Client: The target is a DUF4364 family protein from the Terrabacteria group.

Target sequence: MEQEEIVLCGSSAYTKKFYLNPLFNGLPEGIKEDLNILCVLYTEDIGGTLQLIFDKKGTLNFRTECEDGDFFYDEIGSVLKIKQMQREKTELFESLEMYYRVFFLGEEFTEDKED

Starting minibinder: NLSPEEKEKKKEERKKKLIKIRTMAQLKLGKALEKGGEALKKALLQPEIFEEIKEILEEEDEEIVEEAIEEVVKTTKLAIKFLLKYLRKKKKNN

Here is the predicted structure of the unmutated complex.
Amino acid sequence: MEQEEIVLCGSSAYTKKFYLNPLFNGLPEGIKEDLNILCVLYTEDIGGTLQLIFDKKGTLNFRTECEDGDFFYDEIGSVLKIKQMQREKTELFESLEMYYRVFFLGEEFTEDKED
Amino acid sequence: NLSPEEKEKKKEERKKKLIKIRTMAQLKLGKALEKGGEALKKALLQPEIFEEIKEILEEEDEEIVEEAIEEVVKTTKLAIKFLLKYLRKKKKNN
Repeated sequence: MEQEEIVLCGSSAYTKKFYLNPLFNGLPEGIKEDLNILCVLYTEDIGGTLQLIFDKKGTLNFRTECEDGDFFYDEIGSVLKIKQMQREKTELFESLEMYYRVFFLGEEFTEDKED
Repeated sequence: NLSPEEKEKKKEERKKKLIKIRTMAQLKLGKALEKGGEALKKALLQPEIFEEIKEILEEEDEEIVEEAIEEVVKTTKLAIKFLLKYLRKKKKNN
């Protein structure tokens, strides 16, 4: 059965709110906190909205939007900030992708047992 | 005896049922899922949850259902392991 895109989380400069999809309530609290901080800092710095979305392959992608007439939205800054976050938070995002692929896509990964 | 194709089909069907169980756990048992281990196992054995798992598996043999629960607990530990390693490394750097 083919999976659709699943939103992990997001934030909005317009509502000043962070959103975590309830399907991810099982994430450790420290991870939820990091996602909250990451997303809110983006929308406070850039504006508009940000969503982190898992695609069909389990890759985490960034989707950004702004409302019509938002004079303060920095389109070039958005691209640069996303690239910066991807570089700085590579381990977090890779860990989230592995979590999603094992847990939601059912991929089999054989790791050494931890005693 | 099942052919190789029939064995693979049954394996895929079980995988989908286990995904359904894990998805249900995310929605209903988020805190237990976060803790994993015995906390998650105890939550999955609650009567209402256990009966729901039986329905998802289409299985009445409670030993087989308990084996599926153990598999869910093991898969959860594996899935969270990467996130916990990330968090441990972050705390060490702070």

All structures here, and all verdicts on whether a change helps binding, are computed rather than measured.

The first trial is T76V, in binder helix 5, where threonine rests against target F103. Is this variant predicted to bind worse?

Consultant: Yes, worse. Valine still touches F103, but binder R22 loses its hydrogen bond to that residue's backbone as nearby contacts rearrange. The threonine hydroxyl may help maintain the original arrangement.

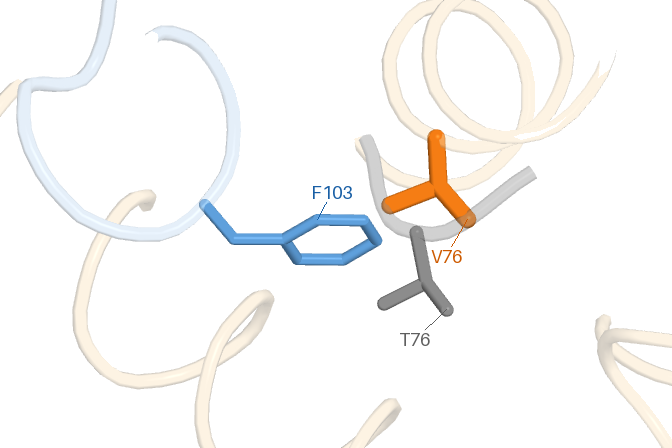
T76V beside target F103, with the old side chain gray, the new one orange and target residues blue. Throughout, dashed lines are the polar contacts of just the one model drawn; the description keeps to bonds found in a majority of the models.

Client: Binder Q26, in helix 1, touches target L23, F103 and F104 and hydrogen-bonds to Y99 and the G26 backbone. Could Q26T boost binding?

Consultant: Yes, it is predicted to, and this becomes the parent, the design that later changes build on. Threonine keeps only the L23 contact, while binder L78 now meets target V102. A compact polar residue may fit well enough to outweigh the lost hydrogen bonds.

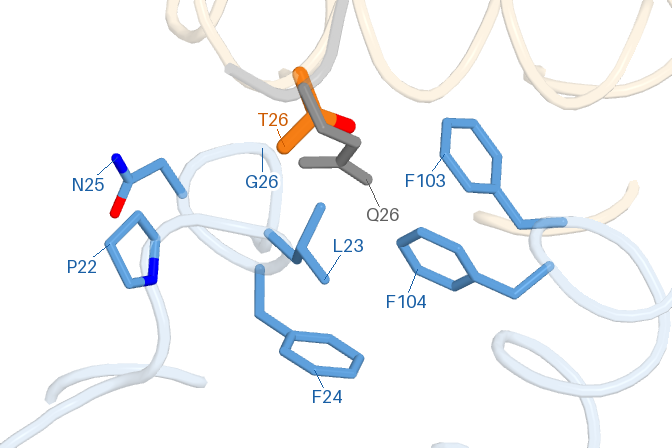
Q26T among target L23, G26, F103 and F104.

Client: Binder Y86, in helix 5, lies against target I31, E91 and L92 and hydrogen-bonds to D34. Y86E would impair recognition: true?

Consultant: True, as modelled. Glutamate loses I31 and D34 and puts a negative charge near target E91. Reduced packing and repulsion probably both contribute.

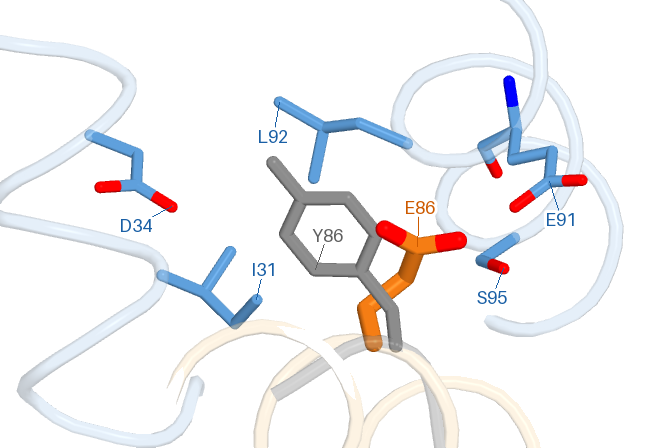
Y86E with target I31, D34, E91 and L92.

Client: The parent's T26 touches target L23. What happens to binding with T26N?

Consultant: It is expected to go down. Asparagine keeps that contact and adds hydrogen bonds to the target backbone at L23 and G26, but binder L78 leaves target V102. Shape seems to matter more here than extra hydrogen bonds.

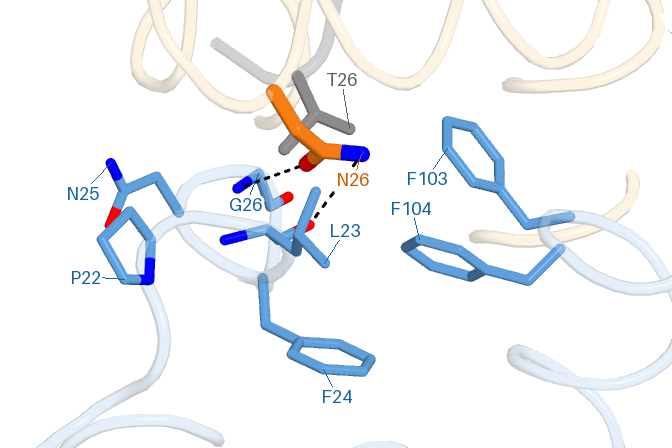
T26N near target L23, N25 and G26.

Client: Binder L87, in helix 5, covers target P28, G30 and I31. What is your verdict on L87T: a help, a hindrance, or neither?

Consultant: A predicted hindrance. Threonine makes no lasting contact with the target, probably because it is too short to reach the patch that leucine covers.

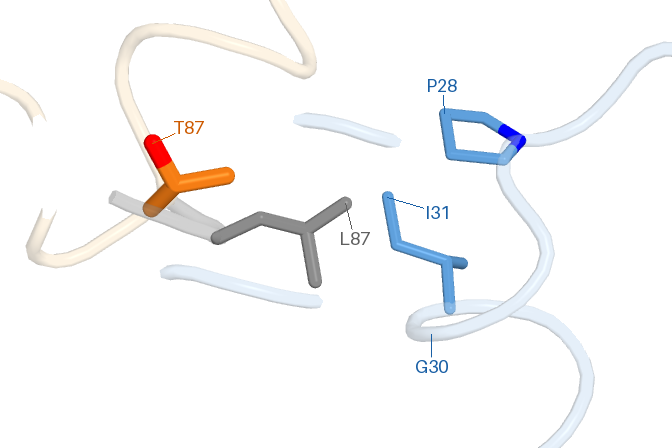
L87T facing target P28, G30 and I31.

Client: The binder's own G30, in helix 2, only grazes target G26. Is the G30P variant expected to bind worse?

Consultant: No, better, so G30P joins Q26T in the parent. Proline settles against target N25. Its ring offers surface that glycine lacks and may also stiffen the binder's backbone.

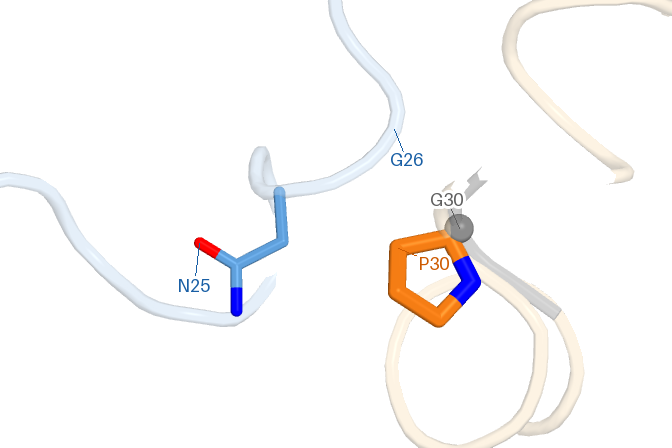
G30P next to target N25 and G26.

Client: Binder L83, in helix 5, nestles among target P28, I31, S95, L96 and Y99. Could L83Y strengthen binding?

Consultant: No, it is predicted to reduce binding sharply. Tyrosine reaches target L27 but loses S95 and L96, and contacts along binder helix 1 shift too. The ring is probably too bulky for this largely hydrophobic pocket.

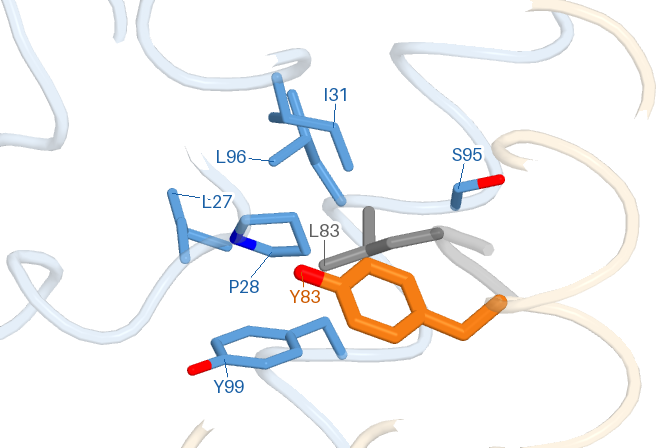
L83Y amid target L27, P28, I31, S95, L96 and Y99.

Client: Binder A79, also in helix 5, sits against target Y99, V102 and F103. Is it true that A79S would impair recognition?

Consultant: Not true; predicted recognition stays about steady, and the parent keeps alanine. Serine touches the same residues, suggesting that a hydroxyl is tolerated on a side chain this small.

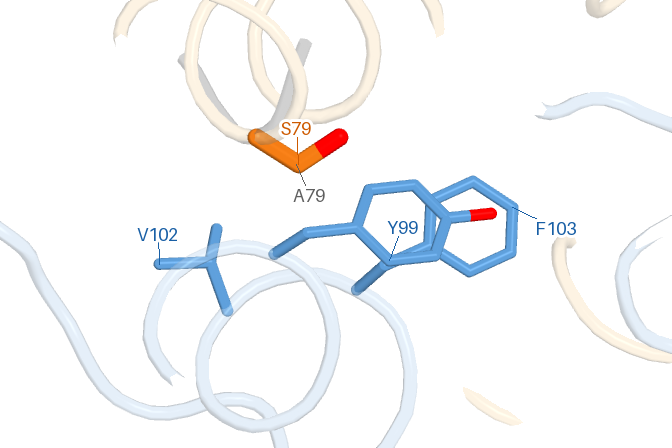
A79S against target Y99, V102 and F103.

Client: Its neighbor in the binder, I80, contacts target Y99. What happens to binding in the I80M variant?

Consultant: Predicted binding goes up, and I80M is carried into the parent. Methionine keeps Y99 and adds target P28, while binder E34 picks up target L27. The longer, flexible chain plausibly bridges the tyrosine and proline rings.

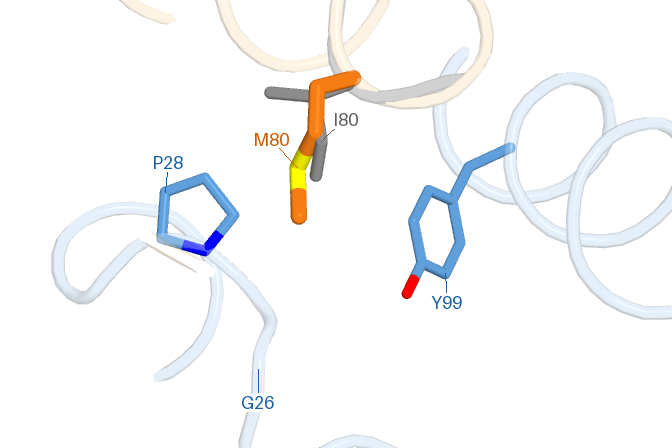
I80M with target G26, P28 and Y99.

Client: The binder's L27, in helix 1, leans on target P22 and L23. Would you call L27F a help, a hindrance, or neither?

Consultant: Neither, really, by prediction, so leucine stays. Phenylalanine meets the same loop residues, and its larger ring apparently adds little.

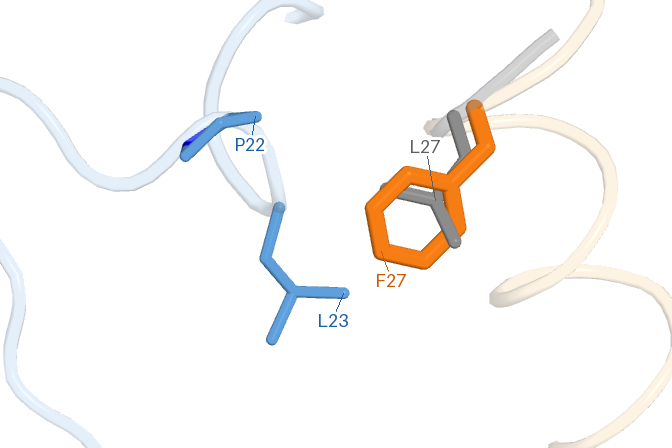
Binder L27F beside target P22 and L23.

Client: Back to binder L83, surrounded by target P28, I31, S95, L96 and Y99. Is the L83I variant going to bind worse?

Consultant: No, about equally in the model, and the parent is unchanged. Isoleucine retains those contacts and adds target L27, though binder T26 and E34 lose some of theirs. An aliphatic residue of leucine's size seems to suit the pocket.

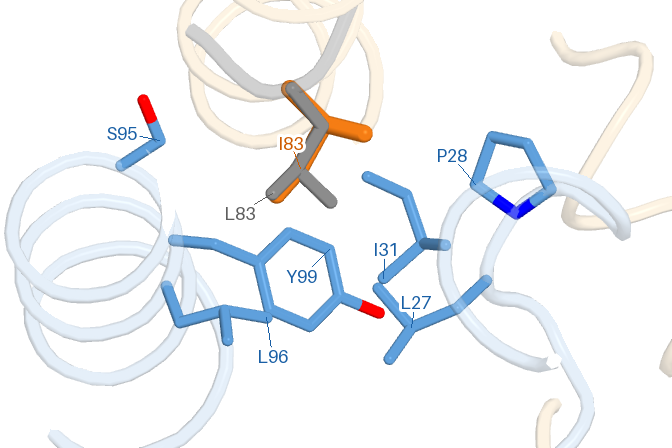
L83I among target L27, P28, I31, S95, L96 and Y99.

Client: Could L27K boost binding, replacing the binder leucine that touches target P22 and L23?

Consultant: No, computed binding stays about level, and the change is not kept. Lysine holds on to L23 but lets go of P22. With both aromatic and charged replacements tolerated, this position looks peripheral.

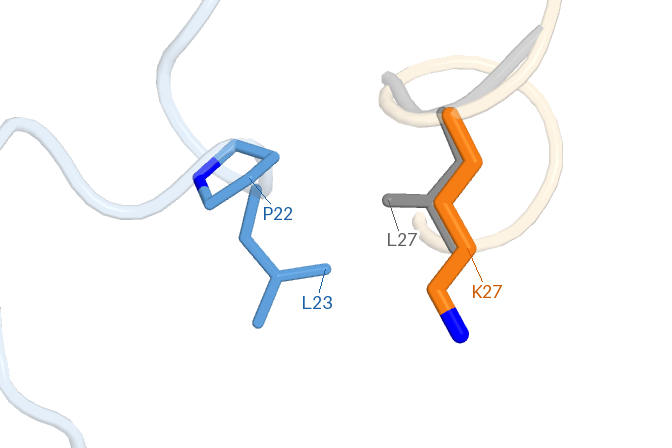
Binder L27K near target P22 and L23.

Client: In the current parent, T26 contacts target L23, F103 and F104. Suppose I say T26I would impair recognition. True?

Consultant: True, and the predicted loss is large. Isoleucine touches the same residues, while binder L27 loses target L23 and binder E34 loses target L27. Those small differences don't explain so large a drop. Perhaps the site needs threonine's hydroxyl or cannot take the added bulk.

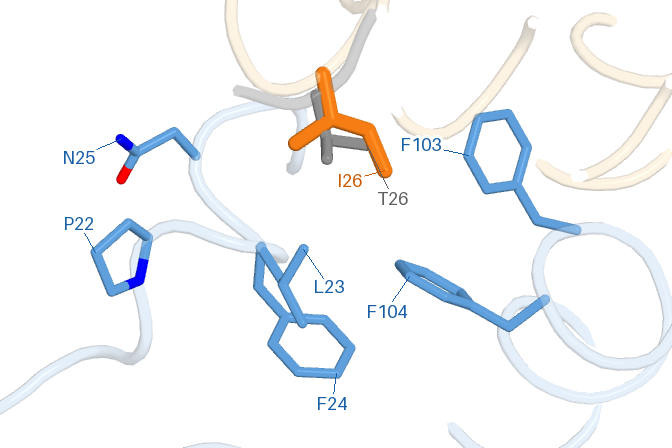
T26I with target L23, F103 and F104.

Client: Binder R22, in helix 1, lies along target F103 and hydrogen-bonds to its backbone. What happens to binding with R22M?

Consultant: It is predicted to fall steeply. Methionine finds no stable contact and the binder shifts on the target, with binder K15 and I19 losing target G106, and I19 also losing L105. Methionine's side chain cannot donate arginine's hydrogen bond, which may be what holds helix 1 in register.

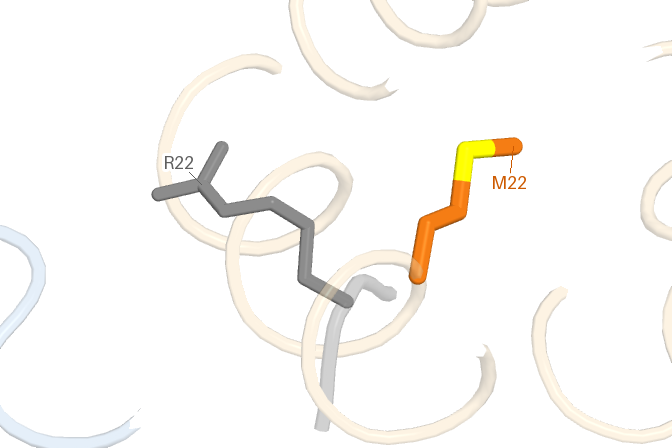
R22M, with the old binder laid onto the new pose and no target residue close enough to draw.

Client: Binder Y86 still contacts target I31, E91 and L92 and hydrogen-bonds to D34. Your verdict on Y86Q: help, hindrance, or neither?

Consultant: A hindrance, the prediction says. Glutamine keeps E91 and L92, even hydrogen-bonding to E91, but loses I31 and D34. Since a neutral residue also does worse, charge is probably not glutamate's only problem here.

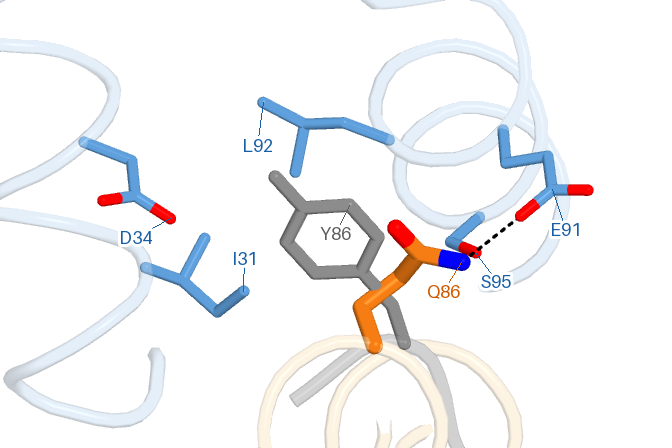
Y86Q alongside target I31, D34, E91 and L92.

Client: Y86F replaces that same tyrosine, whose hydroxyl bonds to target D34. Is this variant predicted to bind worse?

Consultant: No, about equally, and the parent keeps tyrosine. Phenylalanine gives up the D34 bond but still covers target I31, E91 and L92. Taken with Y86E and Y86Q, this suggests that the ring matters more than the hydroxyl.

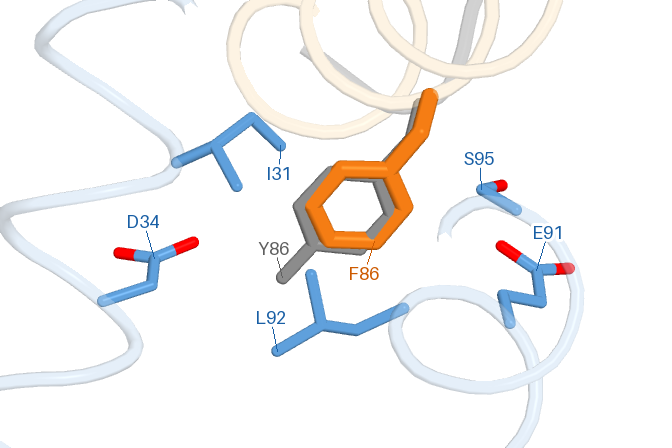
Y86F facing target I31, D34, E91 and L92.

Client: Binder L78, in helix 5, now rests on target F109. Could L78M improve binding?

Consultant: No, binding is expected to stay much the same, so leucine remains. Methionine also touches F109, which seems to accept either hydrophobic chain.

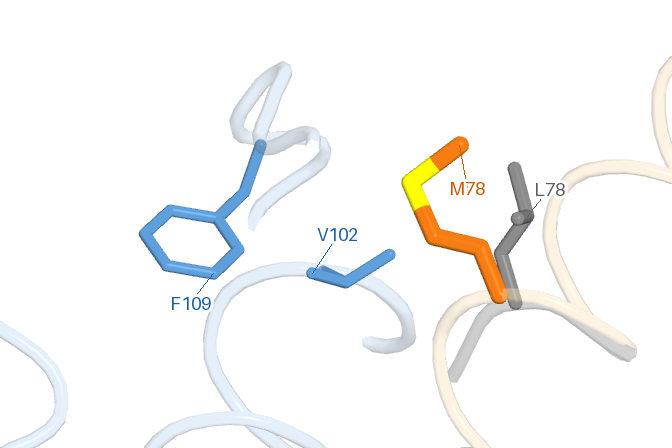
L78M near target V102 and F109.

Client: Which design is best overall?

Consultant: The one carrying Q26T, G30P and I80M. It is predicted to bind far better than the starting design, and its interface is modelled with confidence.

Final sequence: NLSPEEKEKKKEERKKKLIKIRTMATLKLPKALEKGGEALKKALLQPEIFEEIKEILEEEDEEIVEEAIEEVVKTTKLAMKFLLKYLRKKKKNN

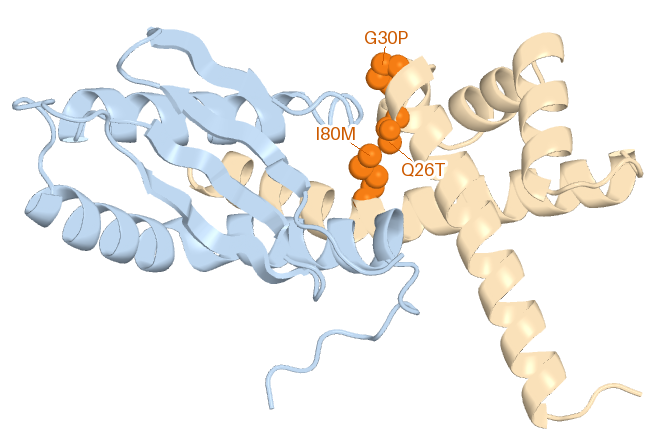
The final complex, with the target pale blue, the binder pale orange and the side chains changed by Q26T, G30P and I80M as orange spheres.

Client: So what does this target want from a binder?

Consultant: The predictions favor a closely fitted hydrophobic face on binder helix 5. That means leucine or isoleucine at 83, in the pocket around target I31, L96 and Y99; methionine at 80, spanning P28 and Y99; an aromatic ring at 86, over I31 and L92; and leucine at 87, reaching P28 and I31.

Around target F103, they favor binder R22 with its hydrogen bond to the backbone, threonine at 26 and 76, and either alanine or serine at 79. Proline at binder position 30 suits the target loop at N25. Binder positions 27 and 78 tolerate the replacements tried.

They argue against tyrosine's bulk at 83, shorter polar residues at 86 or 87, and negative charge beside target E91. They also disfavor nonpolar replacements for binder R22, T26 and T76. An extra hydrogen bond is not enough by itself: at 26 and 86, the fit of the side chain appears to count for more.